The target was a bacterial glutaredoxin-like protein of the YruB family: MEKVVVYSSDTCPYCVAAKDFLKENKVDFVEKNVTTDTEARNELIEKGYRGVPVIVVGDEEIVGFDKPRLESLLNL

The starting binder was an antibody Fv: VH: QVQLQESGPGLVKPSQTLSLTCSFSGFSFSTSLAGIGWIRQPSGKGLEWLAHIASIDYKYYNPSLKSRLTISKDTSKNQVSLKITSVTAADTAVYFCAHINYFHNHFEYWGQGTLVTVSS VL: DIQMTQSTSSLSASVGDRVTITCRASQSVLDDLNWYQQKPGKAVKLLIYYADELQSGVPSRFSGSGSGTDYTLTISSLQQEDFATYFCQQALKLPLTFGQGTKLEIK

The site comprised target residues Asp10 to Asp20, Val34 to Ile45, Arg50 to Val54 and Val63 to Asp66, in part or in full. Binder residues carry H: or L: for the heavy or light chain, each numbered sequentially, and target residues carry no prefix. All structures and outcomes were computed, not measured. Each design was made from the reference, the best variant so far, beginning with the starting Fv.

Design 1 changed L:leucine 30 to tryptophan and L:glutamate 53 to aspartate. Predicted binding was on par with the reference, which was retained. The indole lay against Asp37, Thr38 and Arg41, but the backbone hydrogen bond to Arg41 disappeared. The shorter acid kept its salt bridge to Arg50 without the packing. Gains and losses may have cancelled.

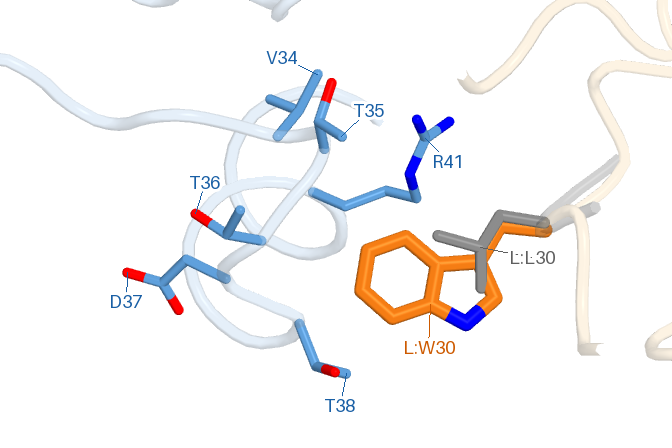
L:leucine 30 to tryptophan near Asp37, Thr38 and Arg41, with the old side chain gray, the new one orange and target residues blue. Only one of the repeated predictions is pictured each time, with dashes for its possible hydrogen bonds; the text follows the consensus of the predictions, so the two can differ.

Design 2 changed H:tyrosine 102 to arginine and L:aspartate 31 to threonine. Its modelled affinity was far lower than the reference's. No reliable pose emerged, but the edits removed a ring resting on Pro13 and Tyr14 and a salt bridge to Arg41, either of which could have mattered.

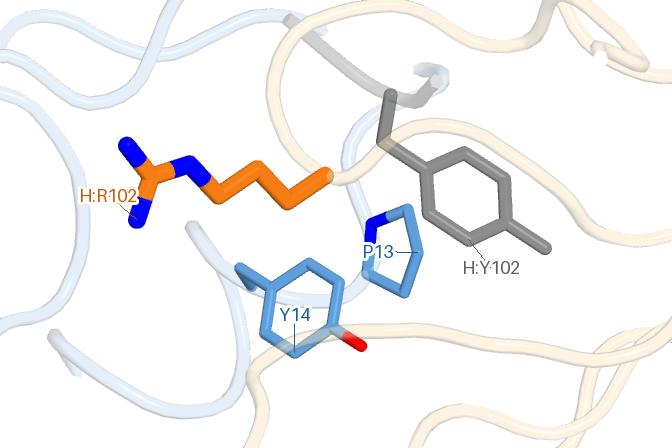
H:tyrosine 102 to arginine, with Pro13 and Tyr14.

Design 3, H:isoleucine 56 to leucine with H:histidine 104 to aspartate, was predicted to be far inferior to the reference. The isoleucine had contacted Tyr14 and Ala17, while the histidine only grazed Arg50. The variant could not be placed with confidence, leaving the cause unclear.

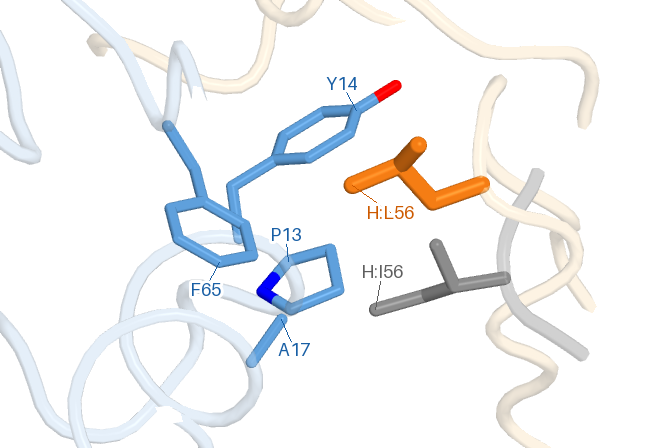
H:isoleucine 56 to leucine, with Pro13, Tyr14, Ala17 and Phe65.

Design 4, L:tyrosine 50 to glutamine with L:leucine 92 to asparagine, was a better predicted binder and became the reference. Glutamine stayed against Arg50 and traded a hydrogen bond to Arg41 for one to the Arg50 backbone. Asparagine bonded to the Thr35 backbone, whereas leucine had merely brushed Thr11. Amides suit exposed backbone, though the two contributions could not be separated.

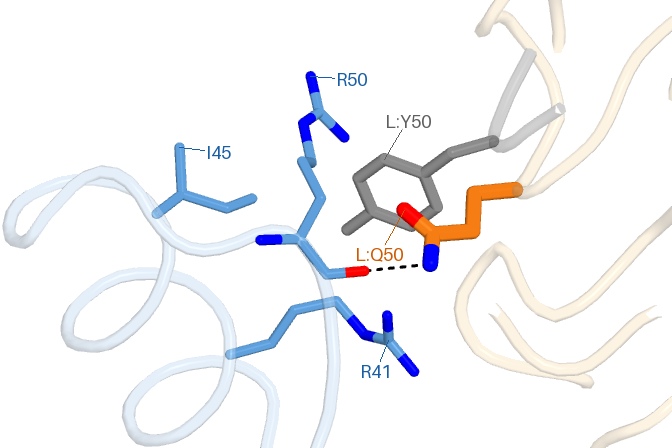
L:tyrosine 50 to glutamine, with Arg41, Ile45 and Arg50.

Design 5 changed H:leucine 33 to glycine and L:leucine 30 to phenylalanine. Computed binding was worse than the reference's. The phenyl ring spread over Thr35, Thr36 and Thr38, but glycine retained almost none of the leucine's contact with Tyr14 and Gly64. That gap may have outweighed the added surface.

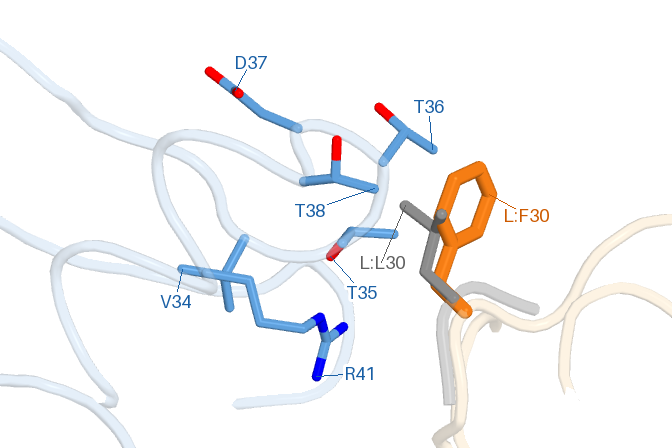
L:leucine 30 to phenylalanine, with Thr35, Thr36, Thr38 and Arg41.

Design 6 changed H:tyrosine 102 to isoleucine and L:lysine 93 to glutamine. Its expected affinity was lower than the reference's. Isoleucine reached Tyr14 but not Pro13, and the neutral glutamine rested on Thr11 in place of a salt bridge to Asp10. The pose shifted, and despite some new contacts, the backbones of H:Ser32 and H:Ala34 lost their hydrogen bonds to Tyr14.

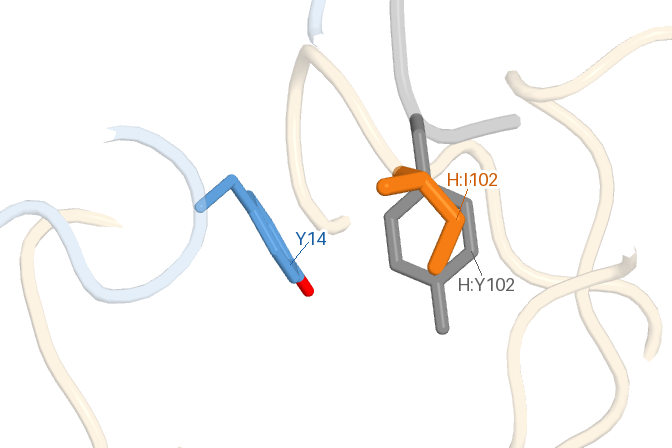
H:tyrosine 102 to isoleucine beside Tyr14, with the old binder laid onto the new pose.

Design 7, H:leucine 33 to phenylalanine with H:tyrosine 102 to phenylalanine, left predicted binding level with the reference and was not kept. H:Phe33 lay on Val63 and Gly64 instead of Tyr14 and Gly64. H:Phe102 still covered Pro13 and Tyr14, suggesting that this packing did not need the hydroxyl.

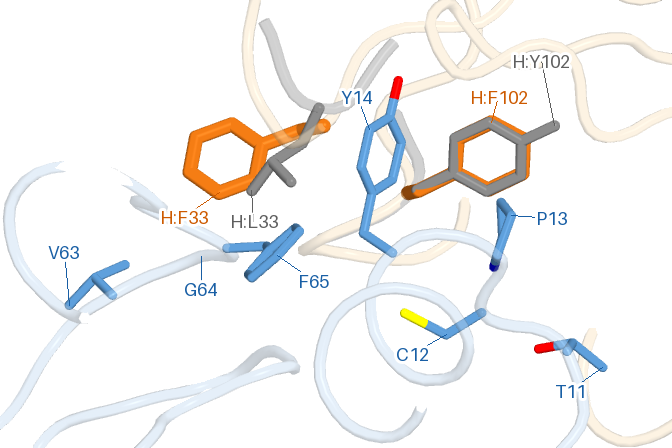
H:tyrosine 102 and H:leucine 33, each to phenylalanine, with Pro13, Tyr14, Val63 and Gly64.

Design 8, H:leucine 33 to isoleucine with H:phenylalanine 103 to valine, was computed to be a far worse binder than the reference. H:Phe103 had sat against Gly51, Val52 and Val63, with a main-chain hydrogen bond to Val52. Valine was perhaps too short for that surface, but there was no trustworthy pose in which to examine either edit.

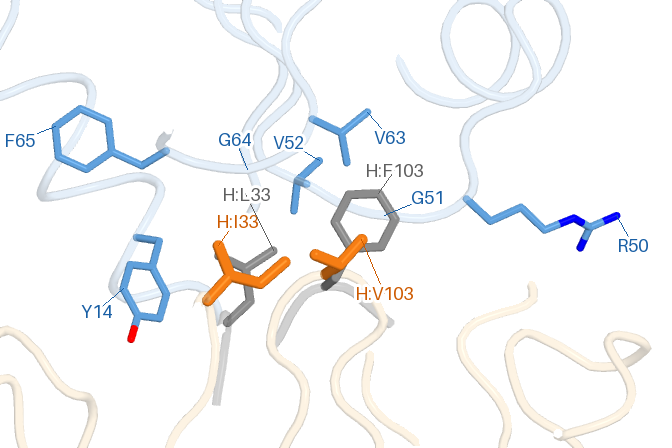
H:phenylalanine 103 to valine and H:leucine 33 to isoleucine, with Tyr14, Gly51, Val52 and Val63.

Design 9 changed H:tyrosine 58 to asparagine and L:aspartate 32 to asparagine. Modelled binding was worse than the reference's. The tyrosine had run along the helix over Pro13, Val16 and Ala17 and hydrogen-bonded to Asp20, while its replacement reached only Pro13. L:Asn32 lost the salt bridge to Arg41, although L:Asp31 took over that pairing.

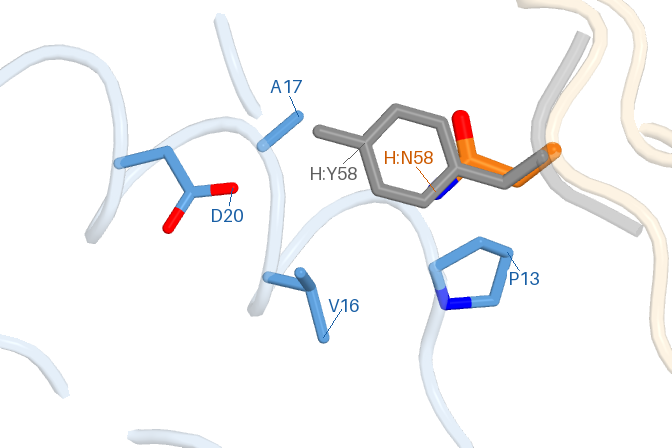
H:tyrosine 58 to asparagine, with Pro13, Val16, Ala17 and Asp20.

Design 10 changed H:serine 32 to asparagine and L:leucine 94 to tyrosine. Its predicted affinity was higher, and it became the reference. H:Asn32 hydrogen-bonded to the Phe65 backbone, replacing the serine's backbone bond to Tyr14. L:Tyr94 leaned on Thr11 as leucine had. Either the amide's longer reach or the broader ring could have helped.

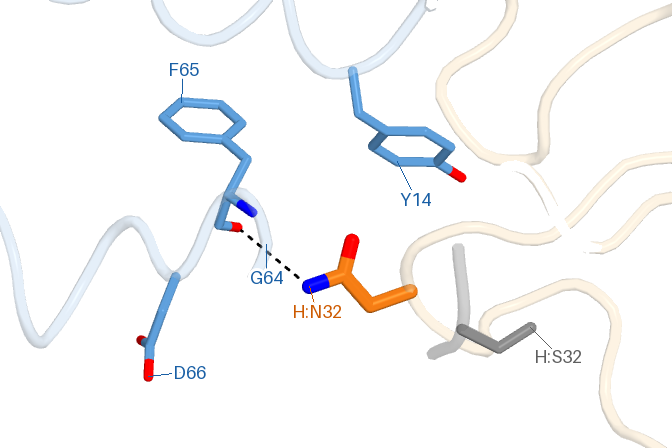
H:serine 32 to asparagine, with Tyr14, Gly64, Phe65 and Asp66.

Design 11, H:tyrosine 102 to aspartate with H:phenylalanine 103 to alanine, made the binder far inferior to the reference in predicted binding. No dependable complex was obtained. Removing both rings presumably stripped much of the nonpolar cover from Pro13, Tyr14, Val52, Val54 and Val63.

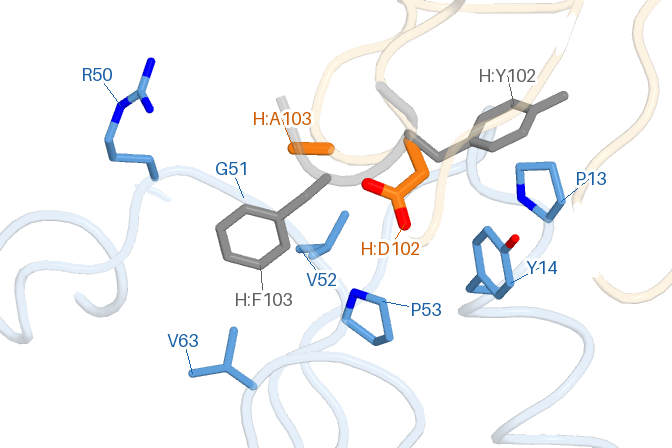
H:phenylalanine 103 to alanine and H:tyrosine 102 to aspartate, with Pro13, Tyr14, Val52 and Val63.

Design 12, L:leucine 30 to tyrosine with L:asparagine 92 to glutamate, was a worse modelled binder than the reference. Packing at L:30 moved from Thr36 to Arg41. Glutamate formed a salt bridge to Arg41 but gave up the hydrogen bond to the Thr35 backbone, and L:Lys93 parted from Asp10. The new charge pair apparently did not repay the losses.

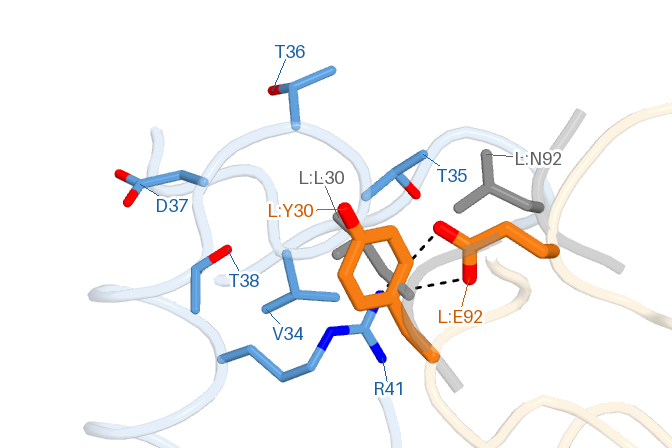
L:leucine 30 to tyrosine and L:asparagine 92 to glutamate, with Thr35, Thr36 and Arg41.

Design 13 changed H:tyrosine 102 to phenylalanine and L:glutamine 50 back to tyrosine. Predicted binding was better, and both edits entered the reference. H:Phe102 preserved the contacts with Pro13 and Tyr14. L:Tyr50 lay across Ile45 and Arg50 without glutamine's hydrogen bonds. H:His104 now bonded to the Arg50 backbone, while L:Asp52 lost its salt bridge to that residue. Since design 4 had gained with the opposite edit at L:50, the preference there might depend on the accompanying residues.

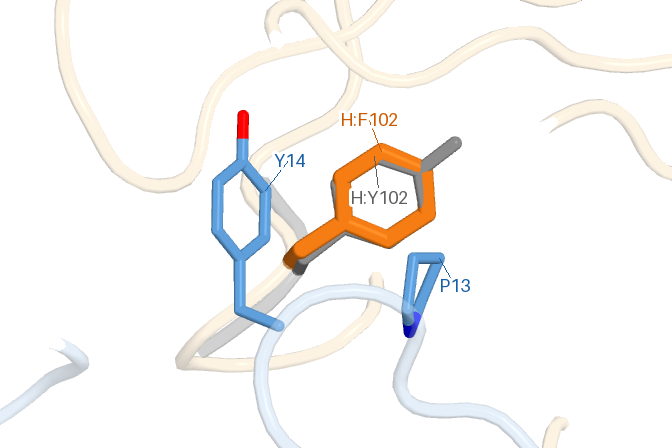
H:tyrosine 102 to phenylalanine, with Pro13 and Tyr14.

Design 14 changed H:phenylalanine 103 to isoleucine and L:aspartate 31 to tryptophan. Its computed affinity was far below the reference's. Isoleucine touched only Gly51, losing Val52, Val54, Val63 and the main-chain hydrogen bond. Tryptophan could not pair with the charge of Arg41, though L:Asp32 stepped in. H:Ser55 also lost its bonds to Tyr14, so the disruption seemed to spread.

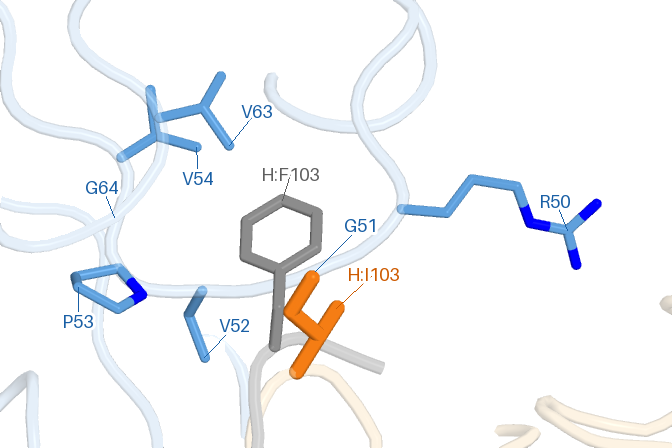
H:phenylalanine 103 to isoleucine, with Gly51, Val52, Val54 and Val63.

Design 15, H:phenylalanine 102 to methionine with H:phenylalanine 103 to tyrosine, was expected to be inferior to the reference. Methionine still met Pro13 and Tyr14, while tyrosine kept the main-chain bond to Val52, gained Arg50 and lost Val54. The cost might have come from a flexible chain replacing a ring, or from a hydroxyl near the valines.

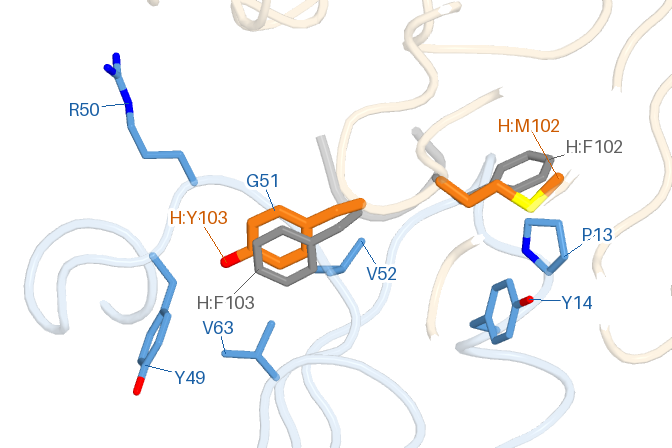
H:phenylalanine 103 to tyrosine and H:phenylalanine 102 to methionine, with Pro13, Tyr14, Arg50 and Val52.

Design 16, H:phenylalanine 102 to leucine with L:tyrosine 50 to histidine, was a far worse predicted binder than the reference. Leucine retained Pro13 and Tyr14. L:His50 hydrogen-bonded to Arg50 but no longer reached Ile45, and H:His104 lost its bond to the Arg50 backbone. With salt bridges gained elsewhere, the contacts did not explain so large a drop.

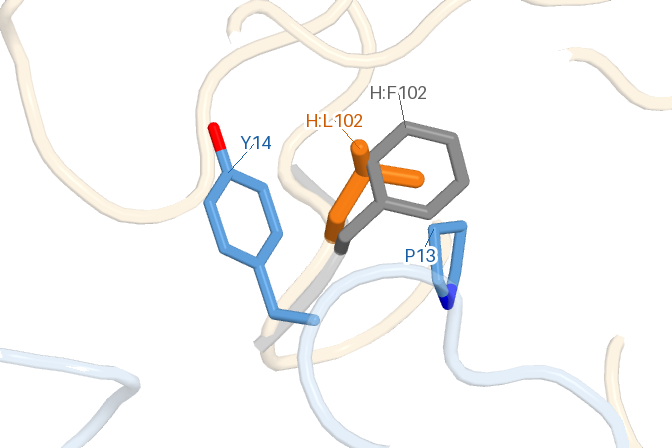
H:phenylalanine 102 to leucine, with Pro13 and Tyr14.

Design 17 changed H:asparagine 32 back to serine and H:serine 55 to asparagine. Modelled binding was on par with the reference, which stood. H:Asn32 had by then only skimmed the target, and serine made no lasting contact. H:Asn55 kept one hydrogen bond to Tyr14 and exchanged the backbone one for packing, seemingly an even trade.

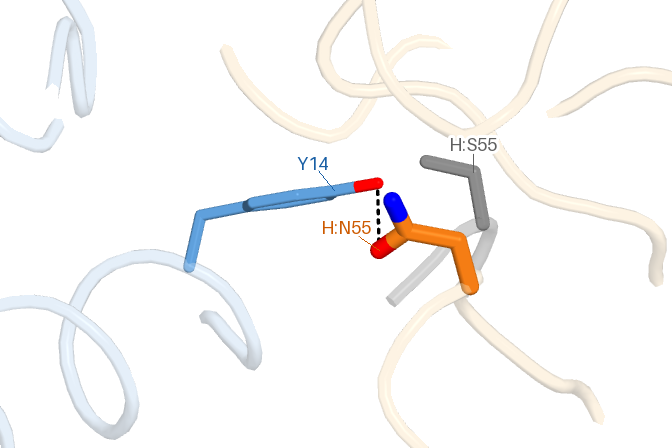
H:serine 55 to asparagine, with Tyr14.

Design 13 ranked best overall, with predicted binding far better than at the start: VH: QVQLQESGPGLVKPSQTLSLTCSFSGFSFSTNLAGIGWIRQPSGKGLEWLAHIASIDYKYYNPSLKSRLTISKDTSKNQVSLKITSVTAADTAVYFCAHINFFHNHFEYWGQGTLVTVSS VL: DIQMTQSTSSLSASVGDRVTITCRASQSVLDDLNWYQQKPGKAVKLLIYYADELQSGVPSRFSGSGSGTDYTLTISSLQQEDFATYFCQQANKYPLTFGQGTKLEIK

It differed from the starting Fv by H:Asn32, H:Phe102, L:Asn92 and L:Tyr94, and its interface was modelled with confidence.

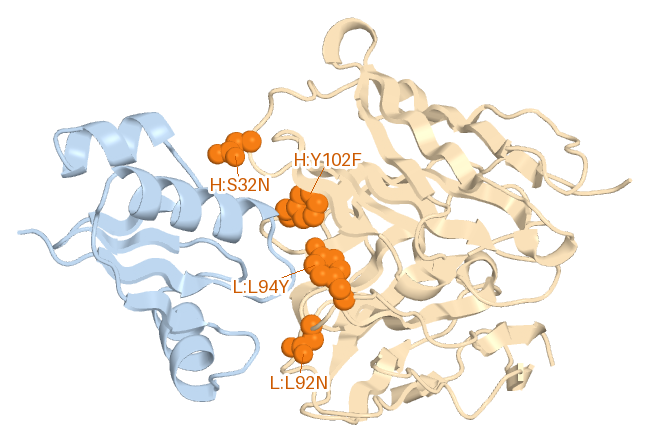
The whole final complex, with the target pale blue, the binder pale orange and side chains that differ from the start as orange spheres.

Because edits came in pairs, preferences at single positions remained inferences. The predictions favored two aromatic rings in the third heavy-chain loop: phenylalanine or tyrosine at H:102 over Pro13 and Tyr14, and phenylalanine at H:103 against Gly51, Val52, Val54 and Val63. Around these, they favored a large nonpolar residue at H:33, isoleucine at H:56 beside Tyr14, tyrosine at H:58 reaching Asp20, and histidine at H:104 beside Arg50.

On the more polar light-chain side, they favored acids at L:31 and L:53 facing Arg41 and Arg50, lysine at L:93 facing Asp10, asparagine at L:92 for the Thr35 backbone, and tyrosines at L:50 and L:94. The changes to avoid, by these predictions, were nonaromatic residues at H:102 or H:103, truncation at H:33 or H:58, and loss of the charges that complemented the target's.